# Reading a nanobody interface with an aminotransferase, edit by edit

Target, diaminobutyrate--2-oxoglutarate aminotransferase from a Gammaproteobacteria bacterium: MLVTSGLTADDIVACFDQLFSQRFNVRLRGGGEEPLFRPAREGEMAEIQFRADYPASALHEVAHWCLAGRKRHRYEDFGYWYIPHRTAEEQNRFEAVEIKPQALEWIFADAAGVPFRVSSDDVCQLPNARFSARVAEAKVLLEQQLPNRAQQFFNELKAQRQQKAMGLKACEQLRFGPPNAMSLNKQDKEGRP

Starting nanobody: QVQLQESGGGLVQPGGSLRLSCAASGSISEFLALGWYRQAPGKQREQVATILPSGRTFYADSVKGRFTISRDNAKNTVYLQMNSLKPEDTAVYYCNARGVSSSGYVVDSWGQGTQVTVSS

Computed backbone of the complex, before any changes:
Amino acid sequence: MLVTSGLTADDIVACFDQLFSQRFNVRLRGGGEEPLFRPAREGEMAEIQFRADYPASALHEVAHWCLAGRKRHRYEDFGYWYIPHRTAEEQNRFEAVEIKPQALEWIFADAAGVPFRVSSDDVCQLPNARFSARVAEAKVLLEQQLPNRAQQFFNELKAQRQQKAMGLKACEQLRFGPPNAMSLNKQDKEGRP
Amino acid sequence: QVQLQESGGGLVQPGGSLRLSCAASGSISEFLALGWYRQAPGKQREQVATILPSGRTFYADSVKGRFTISRDNAKNTVYLQMNSLKPEDTAVYYCNARGVSSSGYVVDSWGQGTQVTVSS
Repeated sequence: MLVTSGLTADDIVACFDQLFSQRFNVRLRGGGEEPLFRPAREGEMAEIQFRADYPASALHEVAHWCLAGRKRHRYEDFGYWYIPHRTAEEQNRFEAVEIKPQALEWIFADAAGVPFRVSSDDVCQLPNARFSARVAEAKVLLEQQLPNRAQQFFNELKAQRQQKAMGLKACEQLRFGPPNAMSLNKQDKEGRP
Repeated sequence: QVQLQESGGGLVQPGGSLRLSCAASGSISEFLALGWYRQAPGKQREQVATILPSGRTFYADSVKGRFTISRDNAKNTVYLQMNSLKPEDTAVYYCNARGVSSSGYVVDSWGQGTQVTVSS
């Protein structure tokens, strides 16, 4: 079994733009300090902006986009991401709106080979066990029947990951002969040596 | 990181039954999901059954009604009861546990697999 690196942010951008840019007049771009959806303007595509060059941020924003209705695509959305010390009620609302997007991000992360972390958006705090369990349950439920755009993106991520793995295998064959590569399964960014 | 060891595989005739066990080196009560996957030659690994902390279970369509996942937290063991086996069920079966690392990342633990072969 060949162990491969996950998709980069550039790979994820390419997957998204190939599938959706012409059909939905939208593009995915990194380099921002904060995530932002910018609606289409005269002569400009709508833009999903993710933080820096982080693959996880790109997948997170695409997950939100896949779940959003047409009305939300018409205006910028910063939400309450800028409330650093939420009350318990504000935290409950954050969790309620983030369960499905994070579950979908997790599904995308699995396909792309990107490490996934359940996020509370509280700077000093790991997500509580209840929220993590709800995201895990939502993930299994969403896998049973993905929304249409999410299914297309999931399939493209898997295909690009396989193509990337085949390219690396071909390169190894040119340099080192056919791989018998049982020992290469340690290319995990976070939890594996 | 928990170590997982599968057992109970083997050769069985169509229509037969097997019970797979997955012994964990530590507590299984804290994992976000426990499950069984399988991989036939030339195919991708596919989900077979999952059990959540709530006790809720999920199955691939191809095994619904024939397979049952369960767990025994006191023995740190996950089971897969497989009834009415078909040649199509021939595969290496893997146990999986999905946990959270100390840094908050989801981490999968996998067993080494146990072969199930259904043939006359």

The site combines a helical surface with a neighboring loop. Binder CDR1 and CDR2 meet the helical stretch from target Ser132 to Leu141, where binder Arg56 forms a salt bridge with Glu137. CDR3 lies along target Pro115 to Arg117, and binder Val106 makes a backbone hydrogen bond with Phe116 while resting against target Trp106.

Numbering runs sequentially along each chain, without an antibody scheme. All structures and binding effects here are computed, and none has been tested experimentally. Each mutant is compared with the working design, the best so far, which is initially the starting nanobody.

## p.Leu52Gln

Binder Leu52, in CDR2, rests against target Glu137. Built from the working design, the glutamine mutant is predicted to be much the weaker binder. It has no reliable pose, so its new contacts are unknown. A polar amide may be a poor substitute for nonpolar packing here.

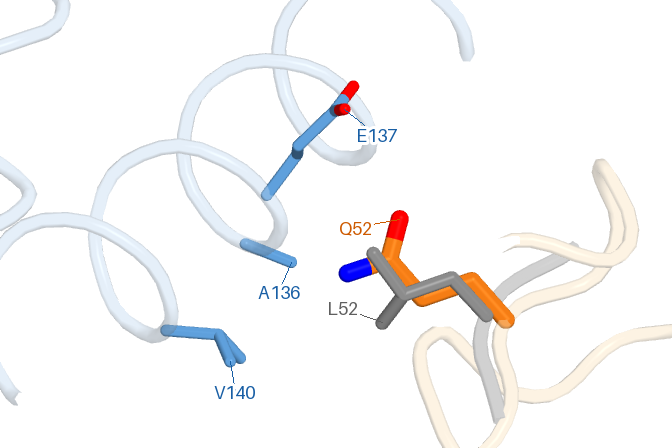
p.Leu52Gln overlaid on the working design's pose near target Ala136, Glu137 and Val140, with the old side chain gray, the new one orange and target residues blue. In every panel, a dashed line is a polar contact in that particular model; only those that persist from model to model count as bonds in the text.

## p.Asp108Ala

Binder Asp108, in CDR3, has no consistent contact with the target. The call for alanine is that predicted binding is sharply down. The model finds no dependable pose, and the original contacts don't explain the loss.

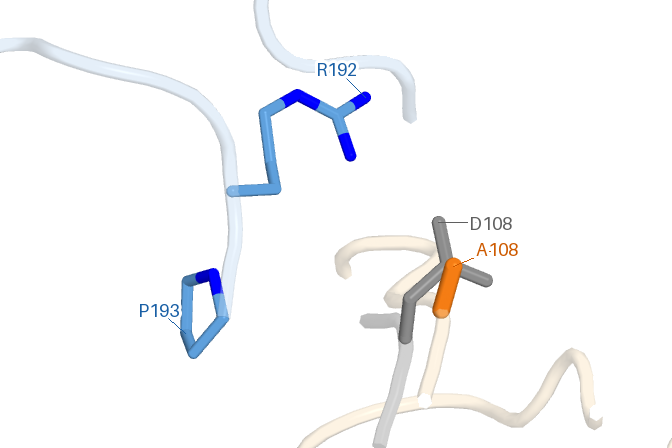
p.Asp108Ala with target Arg192 and Pro193.

## p.Asp108Trp

The same binder aspartate, without a steady partner, now becomes a large aromatic. Against the working design, this mutant likely loses on binding by a wide margin. Its placement is uncertain, and with both small and large replacements faring badly, size alone seems an unlikely cause.

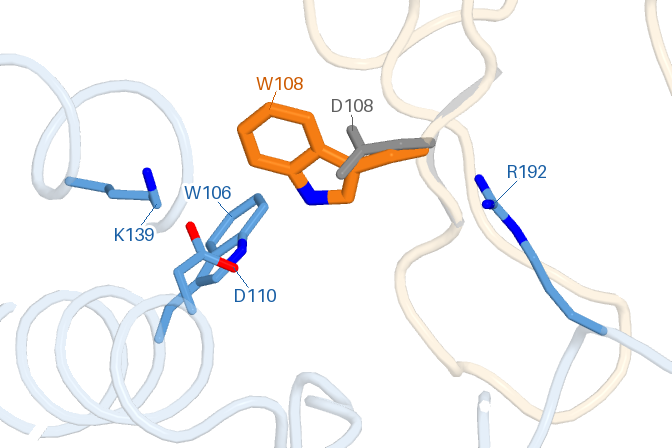
p.Asp108Trp overlaid on the working design's pose, with target Trp106, Asp110, Lys139 and Arg192.

## p.Tyr105Ser

Binder Tyr105, in CDR3, lies across target Pro115, Phe116 and Arg117. With serine there, the nanobody is expected to bind far less tightly. No trustworthy pose emerges. Serine keeps a hydroxyl but lacks the ring that probably supplies most of the contact with this loop.

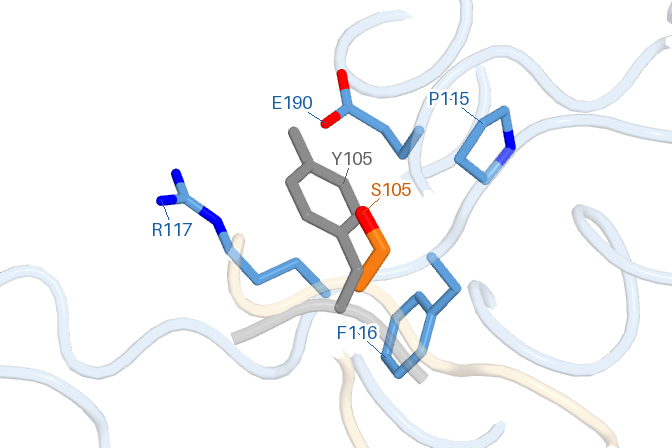
p.Tyr105Ser overlaid on the working design's pose, with target Pro115, Phe116 and Arg117.

## p.Gly104Leu

Binder Gly104 only grazes target Arg117, Val118 and Leu126. For leucine, the computed result is a large loss in binding, with no settled pose. A side chain might crowd the target here, or CDR3 may need backbone angles that glycine adopts most easily.

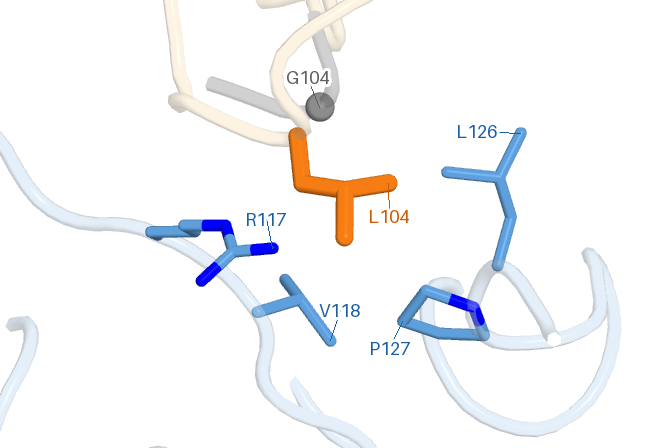
p.Gly104Leu with target Arg117, Val118, Leu126 and Pro127.

## p.Phe58Arg

Binder Phe58, in CDR2, sits against target Val140 and Leu141. The arginine mutant is modeled as a far weaker binder than the working design and cannot be placed reliably. These two aliphatic target residues offer nothing to compensate a charge, which plausibly accounts for the drop.

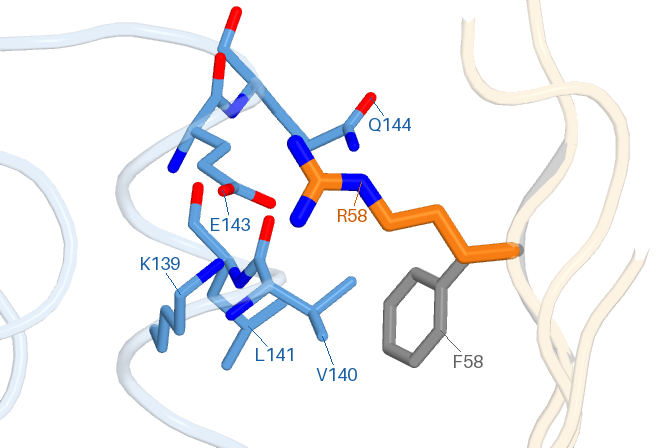
p.Phe58Arg overlaid on the working design's pose, with target Val140, Leu141 and their neighbors.

## p.Asp108Gln

Glutamine keeps binder position 108 polar, where aspartate has no regular target contact, but removes the charge. Predicted binding is steeply down, and the pose is unresolved. All three replacements lose the carboxylate, so it may support CDR3's shape or the overall electrostatics, though the contacts show neither.

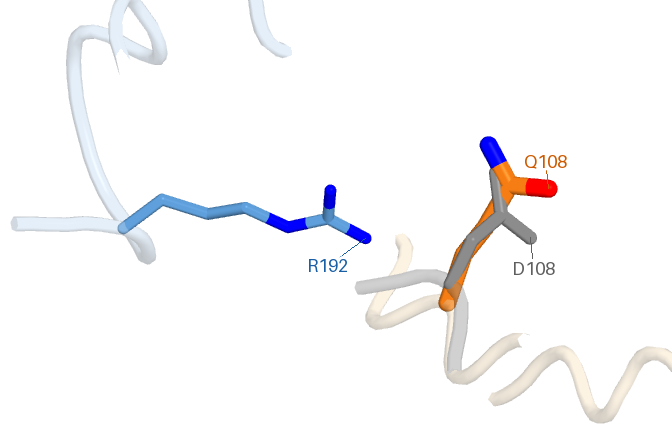
p.Asp108Gln overlaid on the working design's pose, with target Arg192.

## p.Tyr105Trp

This edit enlarges the binder ring that covers target Pro115, Phe116 and Arg117. The mutant likely loses heavily on binding, and the model cannot settle on a complex. Taken with serine, this suggests that the loop suits tyrosine's particular size and shape.

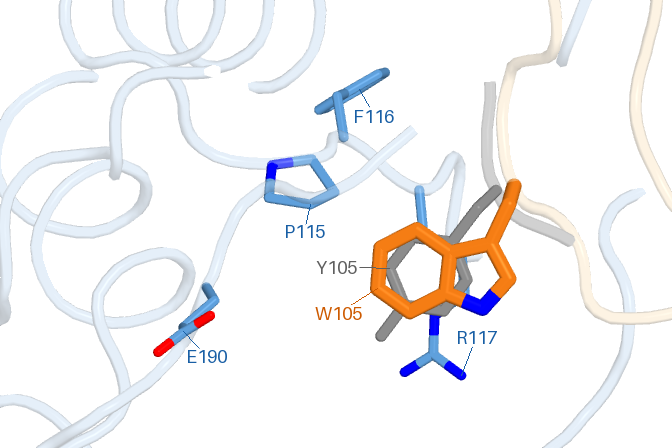
p.Tyr105Trp with target Pro115, Phe116, Arg117 and Glu190.

## p.Arg98Tyr

Binder Arg98, in CDR3, forms a salt bridge with target Asp110 but also sits near the like-charged target Lys139. The tyrosine mutant is predicted to bind much less tightly, with no dependable pose. Losing the attraction may cost more than removing the repulsion saves.

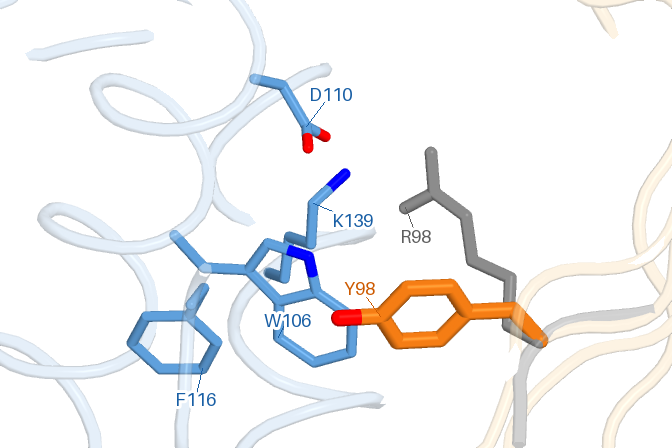
p.Arg98Tyr overlaid on the working design's pose, with target Trp106, Asp110, Phe116 and Lys139.

## p.Leu32Val

Binder Leu32, in CDR1, contacts target Ser132 and Ala136. With valine, the computed result is a loss in binding, though milder than the preceding ones. The pose is uncertain, but a shorter side chain may struggle to reach these small target residues.

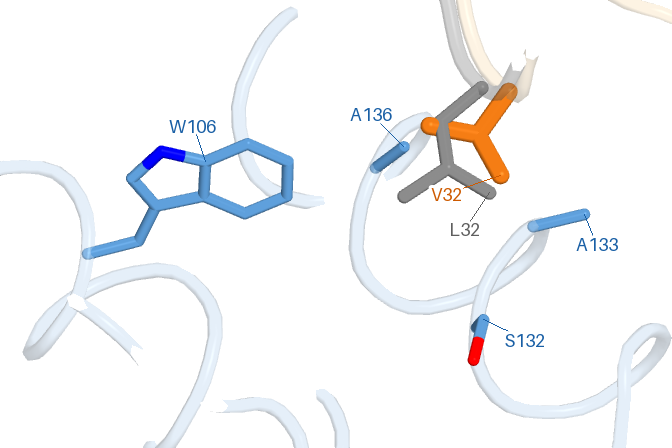
p.Leu32Val with target Trp106, Ser132, Ala133 and Ala136.

## p.Phe58Tyr

This edit adds a hydroxyl to the binder ring resting on target Val140 and Leu141. The mutant is predicted to be the weaker binder, although it falls less than the arginine version. It also lacks a reliable pose. Both results fit a patch that disfavors polar groups.

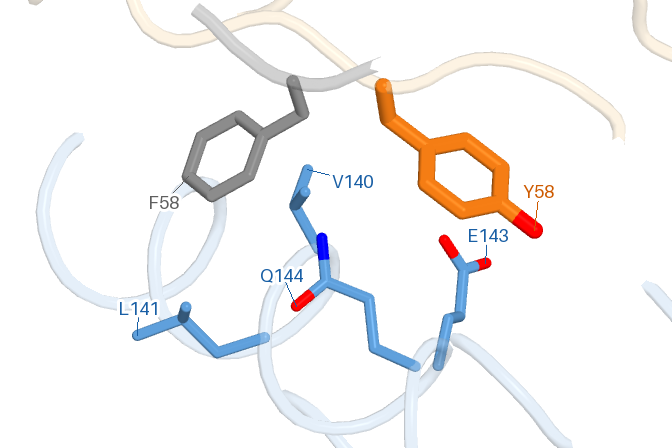
p.Phe58Tyr with target Val140, Leu141, Glu143 and Gln144.

## p.Gly104Ser

Binder Gly104, in light contact with target Arg117, Val118 and Leu126, receives a small polar side chain. Modeled binding is far down, and no clear pose forms. Since serine and leucine both do badly, a need for glycine's flexibility or minimal size seems likely.

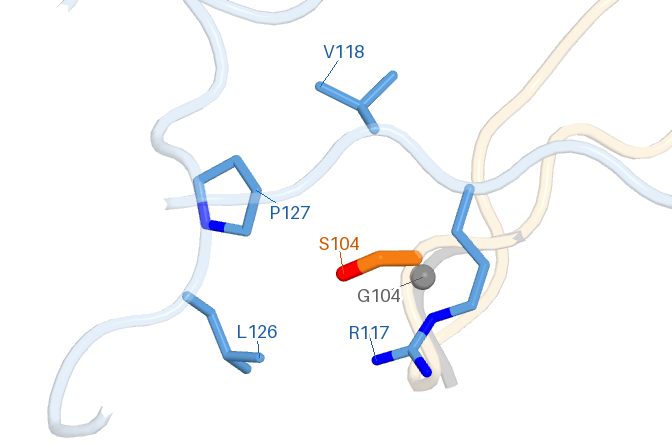
p.Gly104Ser with target Arg117, Val118, Leu126 and Pro127.

## p.Ser103Ile

Binder Ser103, in CDR3, just brushes target Arg117 and Leu126. Against the working design, isoleucine likely loses a great deal of binding, and the complex is poorly defined. Such faint contacts don't explain this, though a branched side chain might distort the binder's loop.

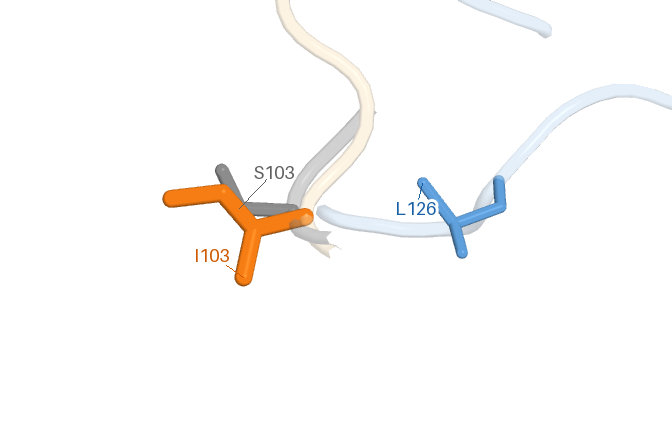
p.Ser103Ile with target Leu126.

## p.Phe58Ile

Here a branched aliphatic side chain replaces the binder ring on target Val140 and Leu141. The mutant is predicted to bind more tightly and becomes the working design.

Ile58 keeps both contacts, and the pose shifts. Binder Gln47, in the framework, now touches target Val140 and hydrogen-bonds to Gln144, while binder Thr50 also reaches Val140. Unlike arginine or tyrosine, isoleucine is wholly nonpolar, and being smaller than phenylalanine, it may let the neighboring binder surface settle closer.

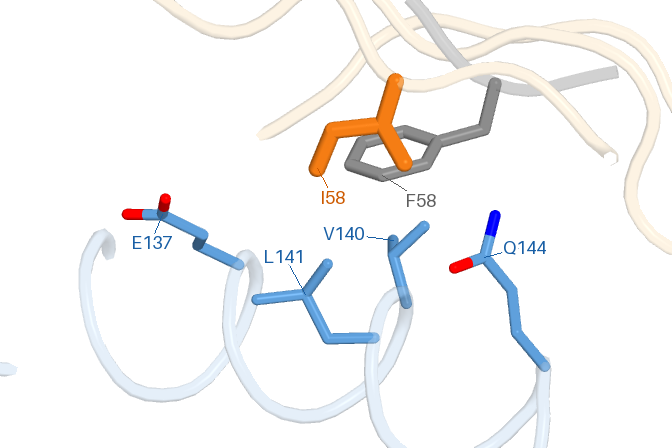
p.Phe58Ile with target Glu137, Val140, Leu141 and Gln144.

## p.Leu52Phe

In the working design, which now carries Ile58, binder Leu52 leans on target Glu137. With phenylalanine, the computed result is a large gain in binding, and the edit is kept.

Phe52 spans target Ala136, Glu137 and Val140. The pose shifts again, and binder Leu32 loses its contact with Ala136, as does binder Thr50 with Val140. The ring probably takes over that surface, covering about a turn of helix. A preference for nonpolar bulk would also fit the glutamine result, although that mutant still had Phe58.

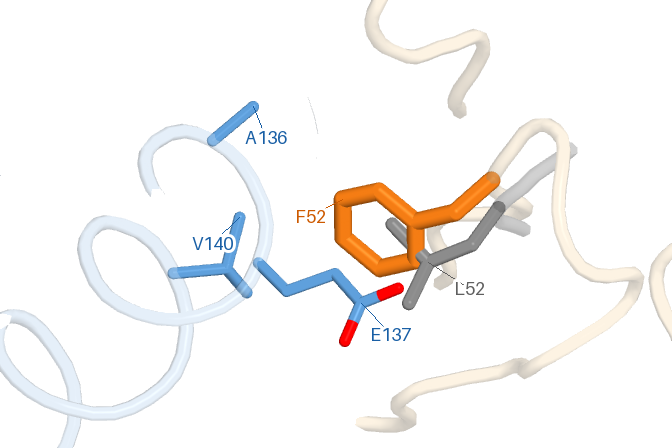
p.Leu52Phe with target Ala136, Glu137 and Val140.

## The resulting design

The best design overall carries p.Phe58Ile and p.Leu52Phe: QVQLQESGGGLVQPGGSLRLSCAASGSISEFLALGWYRQAPGKQREQVATIFPSGRTIYADSVKGRFTISRDNAKNTVYLQMNSLKPEDTAVYYCNARGVSSSGYVVDSWGQGTQVTVSS

It is predicted to bind far better than the start, and its interface is modeled with confidence. Binder Ser54 now hydrogen-bonds to target Glu137 alongside the Arg56 salt bridge, and the backbone of binder Tyr59 hydrogen-bonds to target Gln144. Binder Arg98 rests against target Trp106 and remains near Lys139, but no longer shows its salt bridge to Asp110.

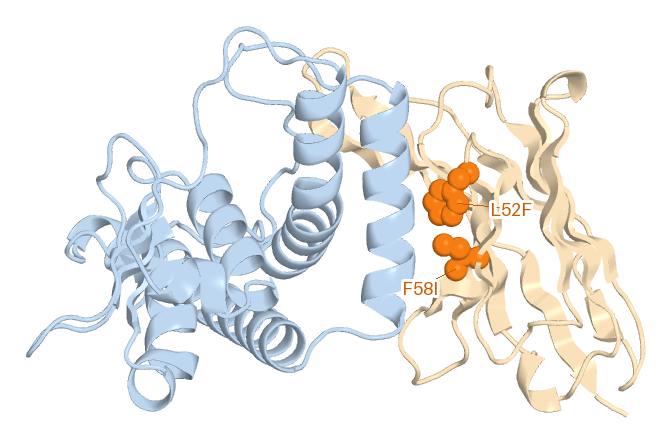
The whole final complex, with the target pale blue, the binder pale orange and the changed side chains as orange spheres.

## What this target wants

On the helix, the predictions favor nonpolar coverage: phenylalanine at binder position 52 over target Ala136, Glu137 and Val140, isoleucine at 58 against Val140 and Leu141, and leucine at 32 beside Ser132. Polar partners for target Glu137 and Gln144 border this patch, though those binder residues were not varied.

Along the target loop, the predictions favor leaving CDR3 alone, with Tyr105 across Pro115 to Arg117 and the unedited Val106 hydrogen-bonded through its backbone to Phe116. They argue against polar or charged side chains at binder positions 52 and 58, resizing Tyr105, and replacing Arg98. Binder Ser103, Gly104 and Asp108 also look worth keeping, despite making little or no direct contact with the target.